Engineer: The target is Shufflon protein B from Enterobacteriaceae: MSLFEMVAGNDACGKYIYSKAYCPTGKLLVSGGYILSKWTGGSGWNSPDLSMPSASENAWQIYTGGGVTGGTCMRSIAWCAKN

The starting antibody Fv, numbered sequentially along each chain, is: VH: EVQLVQSGAEVKKPGASVKVSCKASGYTIYYYATYWVRQAPGQGLEWIGEIPPLLGKKNFNEKFKSRATLTVDTSTSTAYLELSSLRSEDTAVYYCARVGNETYWGQGTLVTVSS VL: DIQMTQSPSSLSASVGDRVTITCKASQNIYEALAWFQQKPGKAPKGLIYSADTLYSGVPSRFSGSGSGTDFTLTISSLQPEDFATYYCQQSDDLTTTFGQGTKVEIK

The predicted pose of the binder on its target:
């Protein structure tokens, strides 16, 4: 029996774009992270400037940094648990 | 609601400095990038520089790098642009902005540099 | 620096016309292109980010397309409130640059 549901946010491509992964109704945010949804292997950044909960939205959020270039994309990941 | 409210118009003499404020409300300024952009009369938009989130390493247009100072006071949720060694060609409206997949602009601050 | 070149510099059109503005980057910027509208005496307003995605609240008559170096802003049916100057902005670098602007005048 799975205690968790993983939800992915929108693609955040390029710099200064946020991605939010919202937990569905009836589940609560437990933890989160991010994934590289597109990476070209260049010298650009491959991690967000921030990865943190947005508790009022029951969501995990990330924000790409100023060096996220070359078509690189990231997505927020939320781990949501049945309440 | 997200708002960026800037300080009022300024008149300066050549060689002086100006400090423009940009107060952010409706979000935590520390977690988002702030851009500074200017527009001379009758001209287009010109990027000055930016303060990244978490007060990371600032990026500047090389044209302004030696004269521009960008800061944030997180306790007052206010970003600042200070431009030194002013010249008449620095006469412009100065804007702060938060851009990305949402966009918010201050109302602009006219800085006039005249003898 | 990545240079952004808009064309045309200005245009005149009638209400209801289809208007097309182009923006060319000096190098590949992928989809890292935004469009802004500015009316006289006002701060810029965001229209499109990531080349083709409308900001919330922007009318659907606005659309963006392109990738790489060539980008287009289209207004499918020009309205009286669309009189403005339009700017593109690249964000595929630690620095950023704007196009020189395109002034749209309504007869």

Analyst: Every structure and binding outcome discussed here is computed rather than measured.

Engineer: What happens with VH Y31F and VL S50N?

Analyst: The pair is predicted to be neutral, so the starting sequence remains the working design. Phenylalanine covers target L50 and M52 as tyrosine does, suggesting the hydroxyl is dispensable, and its backbone gains a hydrogen bond to target Y18. Either residue at VL 50 only grazes target C13.

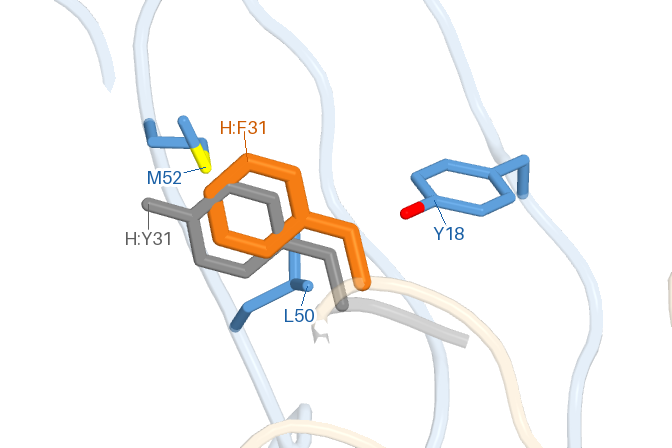
VH Y31F beside target Y18, L50 and M52, with the old side chain gray, the new one orange and target residues blue. Dashes in these pictures mark polar contacts in a single prediction; the text goes by what most predictions agree on, which may be fewer bonds.

Engineer: How about VH Y32V with VH E102M?

Analyst: Predicted affinity is lower. The small valine loses the ring's contact with target Y63, and methionine gives up glutamate's hydrogen bond and packing with target Y18. The binder also shifts, breaking the salt bridge from VH E50 to target K15.

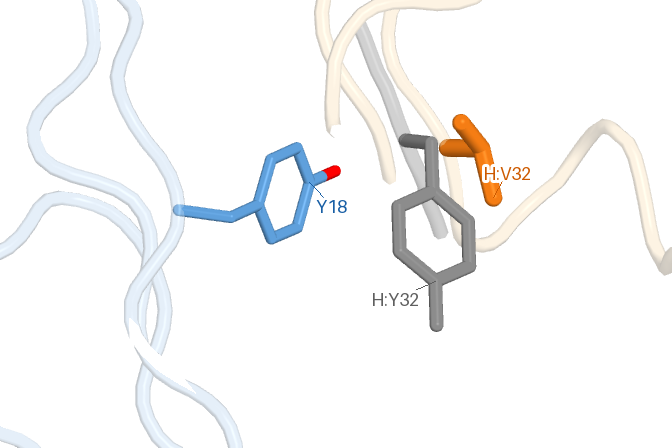
VH Y32V near target Y18, with the old binder overlaid on the new pose.

Engineer: And VH Y32I with VL Y30H?

Analyst: This variant is inferior by the score. Isoleucine leans on target Y18 instead of Y63. Histidine keeps tyrosine's contacts with target G70 and G71 and adds a hydrogen bond to the G71 backbone, so the contacts don't clearly explain the decline.

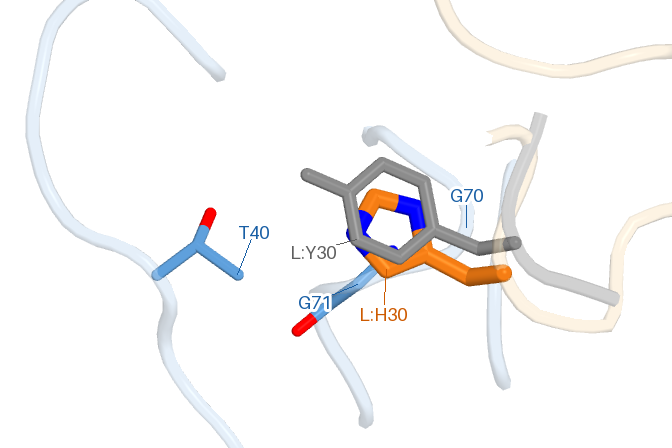
VL Y30H with target T40, G70 and G71.

Engineer: What do VH G100E and VL T95A do?

Analyst: They are predicted to be strongly deleterious. The original glycine sits at the edge of target Y16 and I17, and the threonine brushes target K15. The variant cannot be placed reliably, so crowding by the charged glutamate is only a guess.

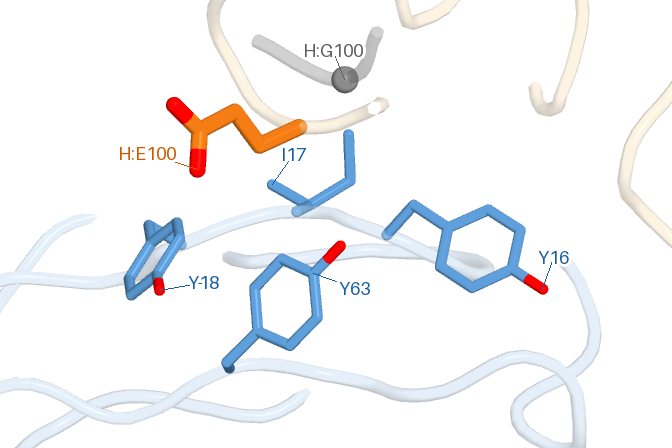
VH G100E with target Y16, I17, Y18 and Y63.

Engineer: What if VH Y32V comes with VH P53N?

Analyst: Predicted affinity is far lower. Valine retains contact with target Y63 here, but asparagine trades proline's packing against target Y16, D49 and Y63 for a hydrogen bond to D49. That polar contact may be poor compensation for uncovering aromatic surface.

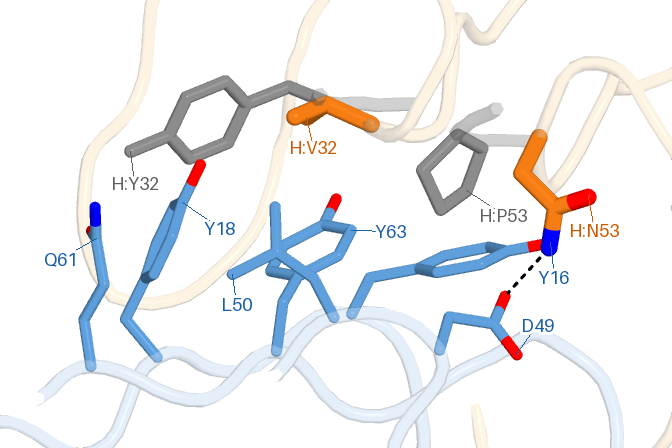
VH Y32V and P53N among target Y16, Y18, D49 and Y63.

Engineer: How do VH A33V and VH G100S fare?

Analyst: Predicted affinity is higher, and both swaps enter the working design. Valine keeps alanine's contact with target Y16 and backbone hydrogen bond to target Y63, while its extra methyl groups pack against target Y63 and G65. Serine rests against target Y18, which glycine misses. Snugger packing probably helps, though neither swap is isolated.

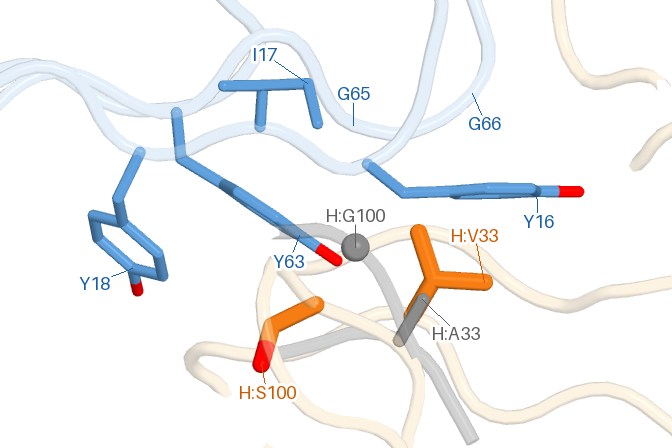
VH A33V and G100S with target Y16, Y18, Y63 and G65.

Engineer: What about VH V33I with VL D93I?

Analyst: That variant is far inferior by the score, and has no trustworthy bound arrangement. Isoleucine may overfill valine's space among target Y16, Y63 and G65. The VL swap also removes a negative charge from a residue whose backbone bonds to target K15. Either could be responsible.

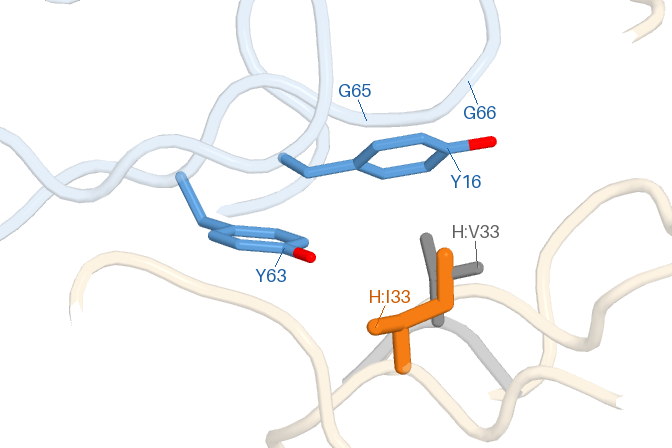
VH V33I with target Y16, Y63, G65 and G66.

Engineer: And VH V99I together with VL Y30S and D92S?

Analyst: These are predicted to be highly deleterious. Isoleucine loosens valine's contact with target Y16 and loses its backbone hydrogen bond to target Y63. Both serines bond to the target backbone at G71, but lack their predecessors' packing against target G70. The binder moves, pulling VH Y31 off target L50 and M52, which may outweigh the new hydrogen bonds.

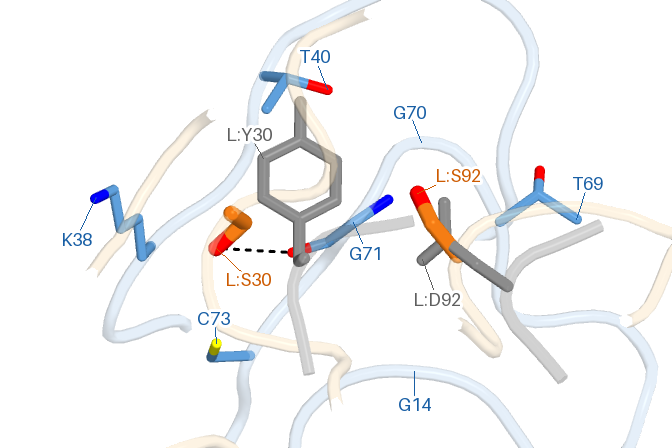
VL D92S and Y30S near target K38, G70 and G71.

Engineer: What comes of VH L54Y with VL Y30W?

Analyst: The pair is predicted to be beneficial and is carried forward. Where leucine hardly reaches target D49, tyrosine hydrogen-bonds to it and lies against target D49, L50 and Y63. Tryptophan keeps target G70 and exchanges G71 for T40 and G41, while VL E31 gains a salt bridge to target K38. Broad rings plausibly suit both patches.

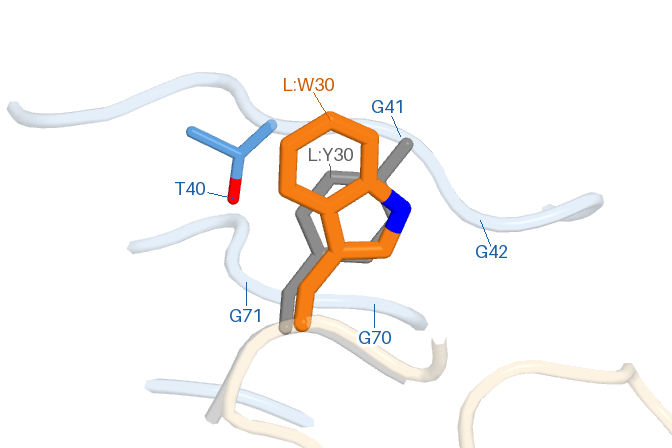
VL Y30W near target T40, G41 and G70, with the old binder overlaid on the new pose.

Engineer: How about VH Y31D and Y32F, plus VL Y49K?

Analyst: Predicted affinity is much lower. Aspartate keeps the backbone bond to target Y18 but abandons target L50 and M52, a greasy patch that probably disfavors charge. VH Y54 also loses target D49 and Y63. The other swaps look milder: phenylalanine holds target Y18 and adds Y63, and lysine still meets target I17.

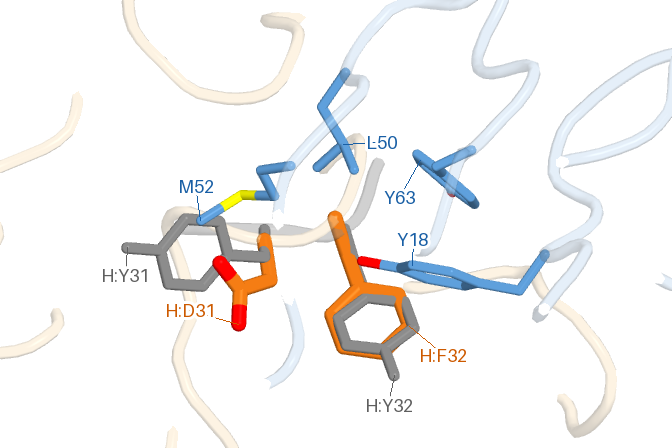
VH Y31D and Y32F with target Y18, L50, M52 and Y63.

Engineer: What about VH P52F and V99A, plus VL A32I?

Analyst: This variant is superior by the score and becomes the working design. Proline has no stable contact, whereas phenylalanine covers target D49, L50 and Y63, partly taking over from VH Y54. Alanine still touches target Y16, and its backbone bonds to target Y63. VL 32 trades target G70 for C13, G14 and G71. Filling unused space may explain the gain, but no single swap can be credited.

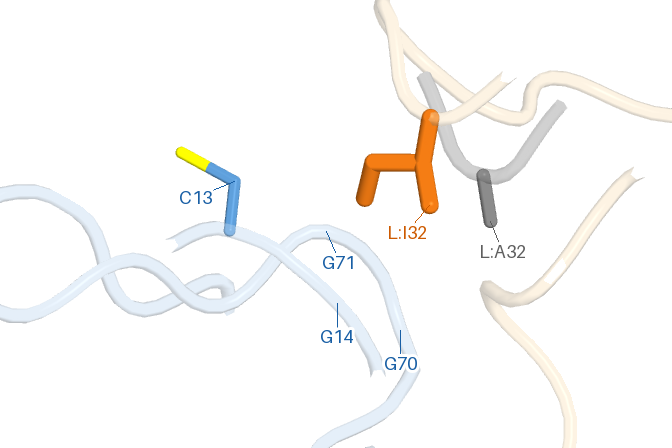
VL A32I with target C13, G14, G70 and G71.

Engineer: And VH Y31L with VL W30Y?

Analyst: Predicted affinity is essentially unchanged, and neither swap is kept. Leucine preserves the backbone bond to target Y18 but loses target L50 and M52. Tyrosine matches tryptophan's contacts with target K38, T40 and G71 and adds G70. The effects may cancel, or both may be small.

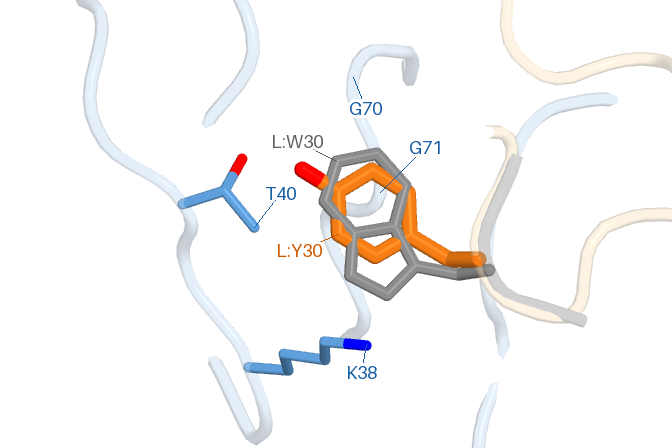
VL W30Y with target K38, T40, G70 and G71.

Engineer: What do VH Y32L and VH A99T give?

Analyst: They are predicted to be deleterious. Leucine retains target Y18 and adds Y63, and threonine reproduces alanine's contacts, so neither shows a direct loss. However, VH N101 loses its backbone pairing with target Y16 and its contact with target I17, hinting at a disturbed loop.

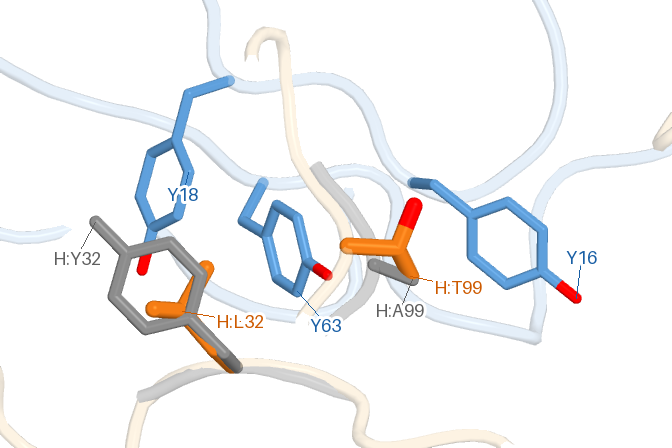
VH A99T and Y32L with target Y16, Y18 and Y63.

Engineer: Suppose VH Y32L comes with VH S100L and N101V?

Analyst: The result is much inferior by the score. Leucine at VH 32 again adds target Y63, and at VH 100 it presses closer to target Y18 than serine does. Valine keeps asparagine's contacts with target Y16 and I17, but its side chain cannot hydrogen-bond to the target Y18 backbone. That loss may matter, as may VL W30 leaving target K38.

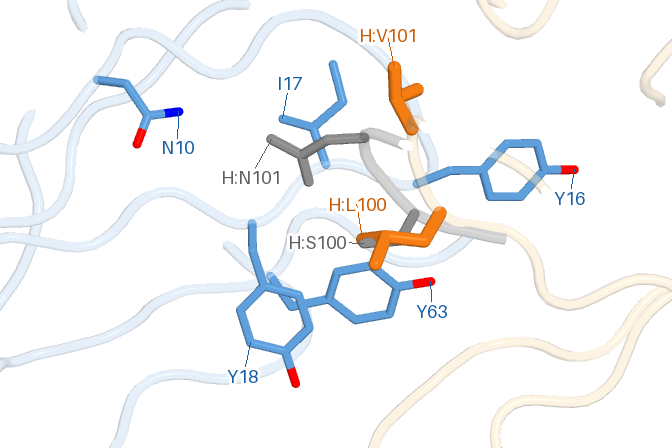
VH N101V and S100L near target Y16, I17 and Y18.

Engineer: How does VH S100Q with VL S91L compare?

Analyst: It has lower predicted affinity. Glutamine makes fuller contact with target Y18. Leucine keeps serine's backbone pairing with target K15 but no longer packs against it, and VL T96 loses its hydrogen bonds to target K15 and Y16. Nonpolar bulk may upset this polar network.

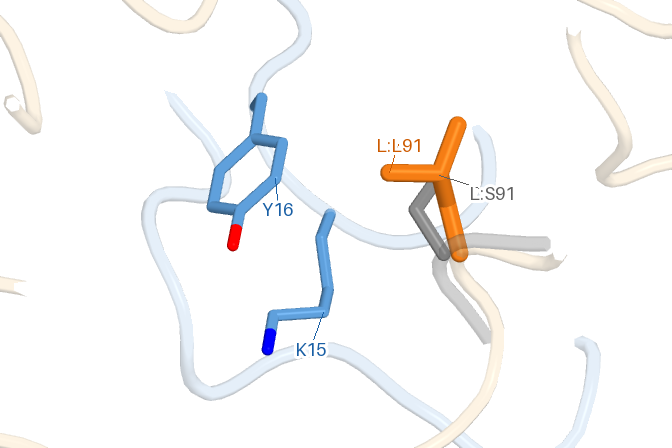
VL S91L beside target K15 and Y16.

Engineer: And VH V33L with VL T96W?

Analyst: Predicted affinity is far lower. Leucine loses valine's packing against target Y63 and G65. Tryptophan touches target K15 and Y16 without threonine's hydrogen bonds, and VH E50 loses its salt bridge and hydrogen bond to those same residues. One or both replacements may be too large.

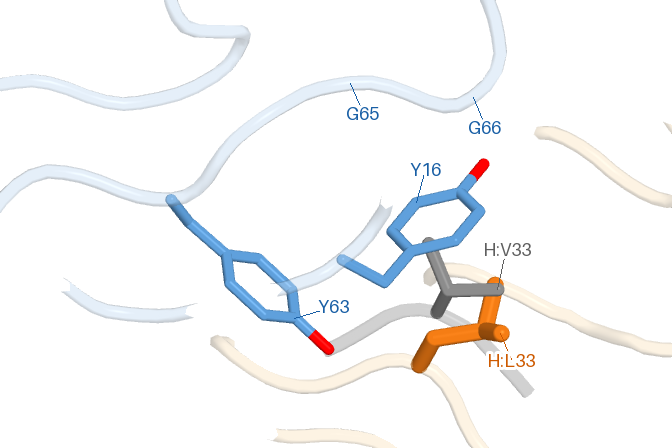
VH V33L with target Y16, Y63, G65 and G66.

Engineer: Which design is best overall?

Analyst: The one carrying VH A33V, P52F, L54Y, V99A and G100S with VL Y30W and A32I. Its predicted affinity is far higher than the starting design's, and its interface is modelled with confidence: VH: EVQLVQSGAEVKKPGASVKVSCKASGYTIYYYVTYWVRQAPGQGLEWIGEIFPYLGKKNFNEKFKSRATLTVDTSTSTAYLELSSLRSEDTAVYYCARASNETYWGQGTLVTVSS VL: DIQMTQSPSSLSASVGDRVTITCKASQNIWEILAWFQQKPGKAPKGLIYSADTLYSGVPSRFSGSGSGTDFTLTISSLQPEDFATYYCQQSDDLTTTFGQGTKVEIK

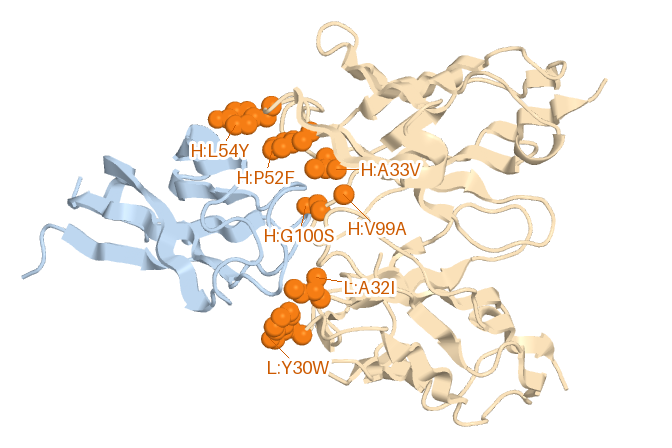
The final complex, with the target pale blue, the binder pale orange and side chains that differ from the start as orange spheres.

Engineer: So what does this target want from a binder?

Analyst: The predictions favor a polar core with close-fitting nonpolar groups around it, though the swaps come in groups, so individual roles are inferred. Target K15 and Y16 take an acid at VH 50 and small hydroxyl residues at VL 91 and 96, while VH N101 bonds to the target backbone at Y16 and Y18. The target's D49, L50, M52 and Y63 surface suits aromatics at VH 31, 52 and 54, with valine at VH 33. Near target G71, they favor a large ring at VL 30 and isoleucine at VL 32.

They disfavor variants with charge at VH 31, anything larger than valine at VH 33, extra bulk at VH 99 and 100 or VL 91 and 96, or replacements for VH Y32, P53 or N101. Added packing appears to pay only when the core's hydrogen bonds and salt bridge survive.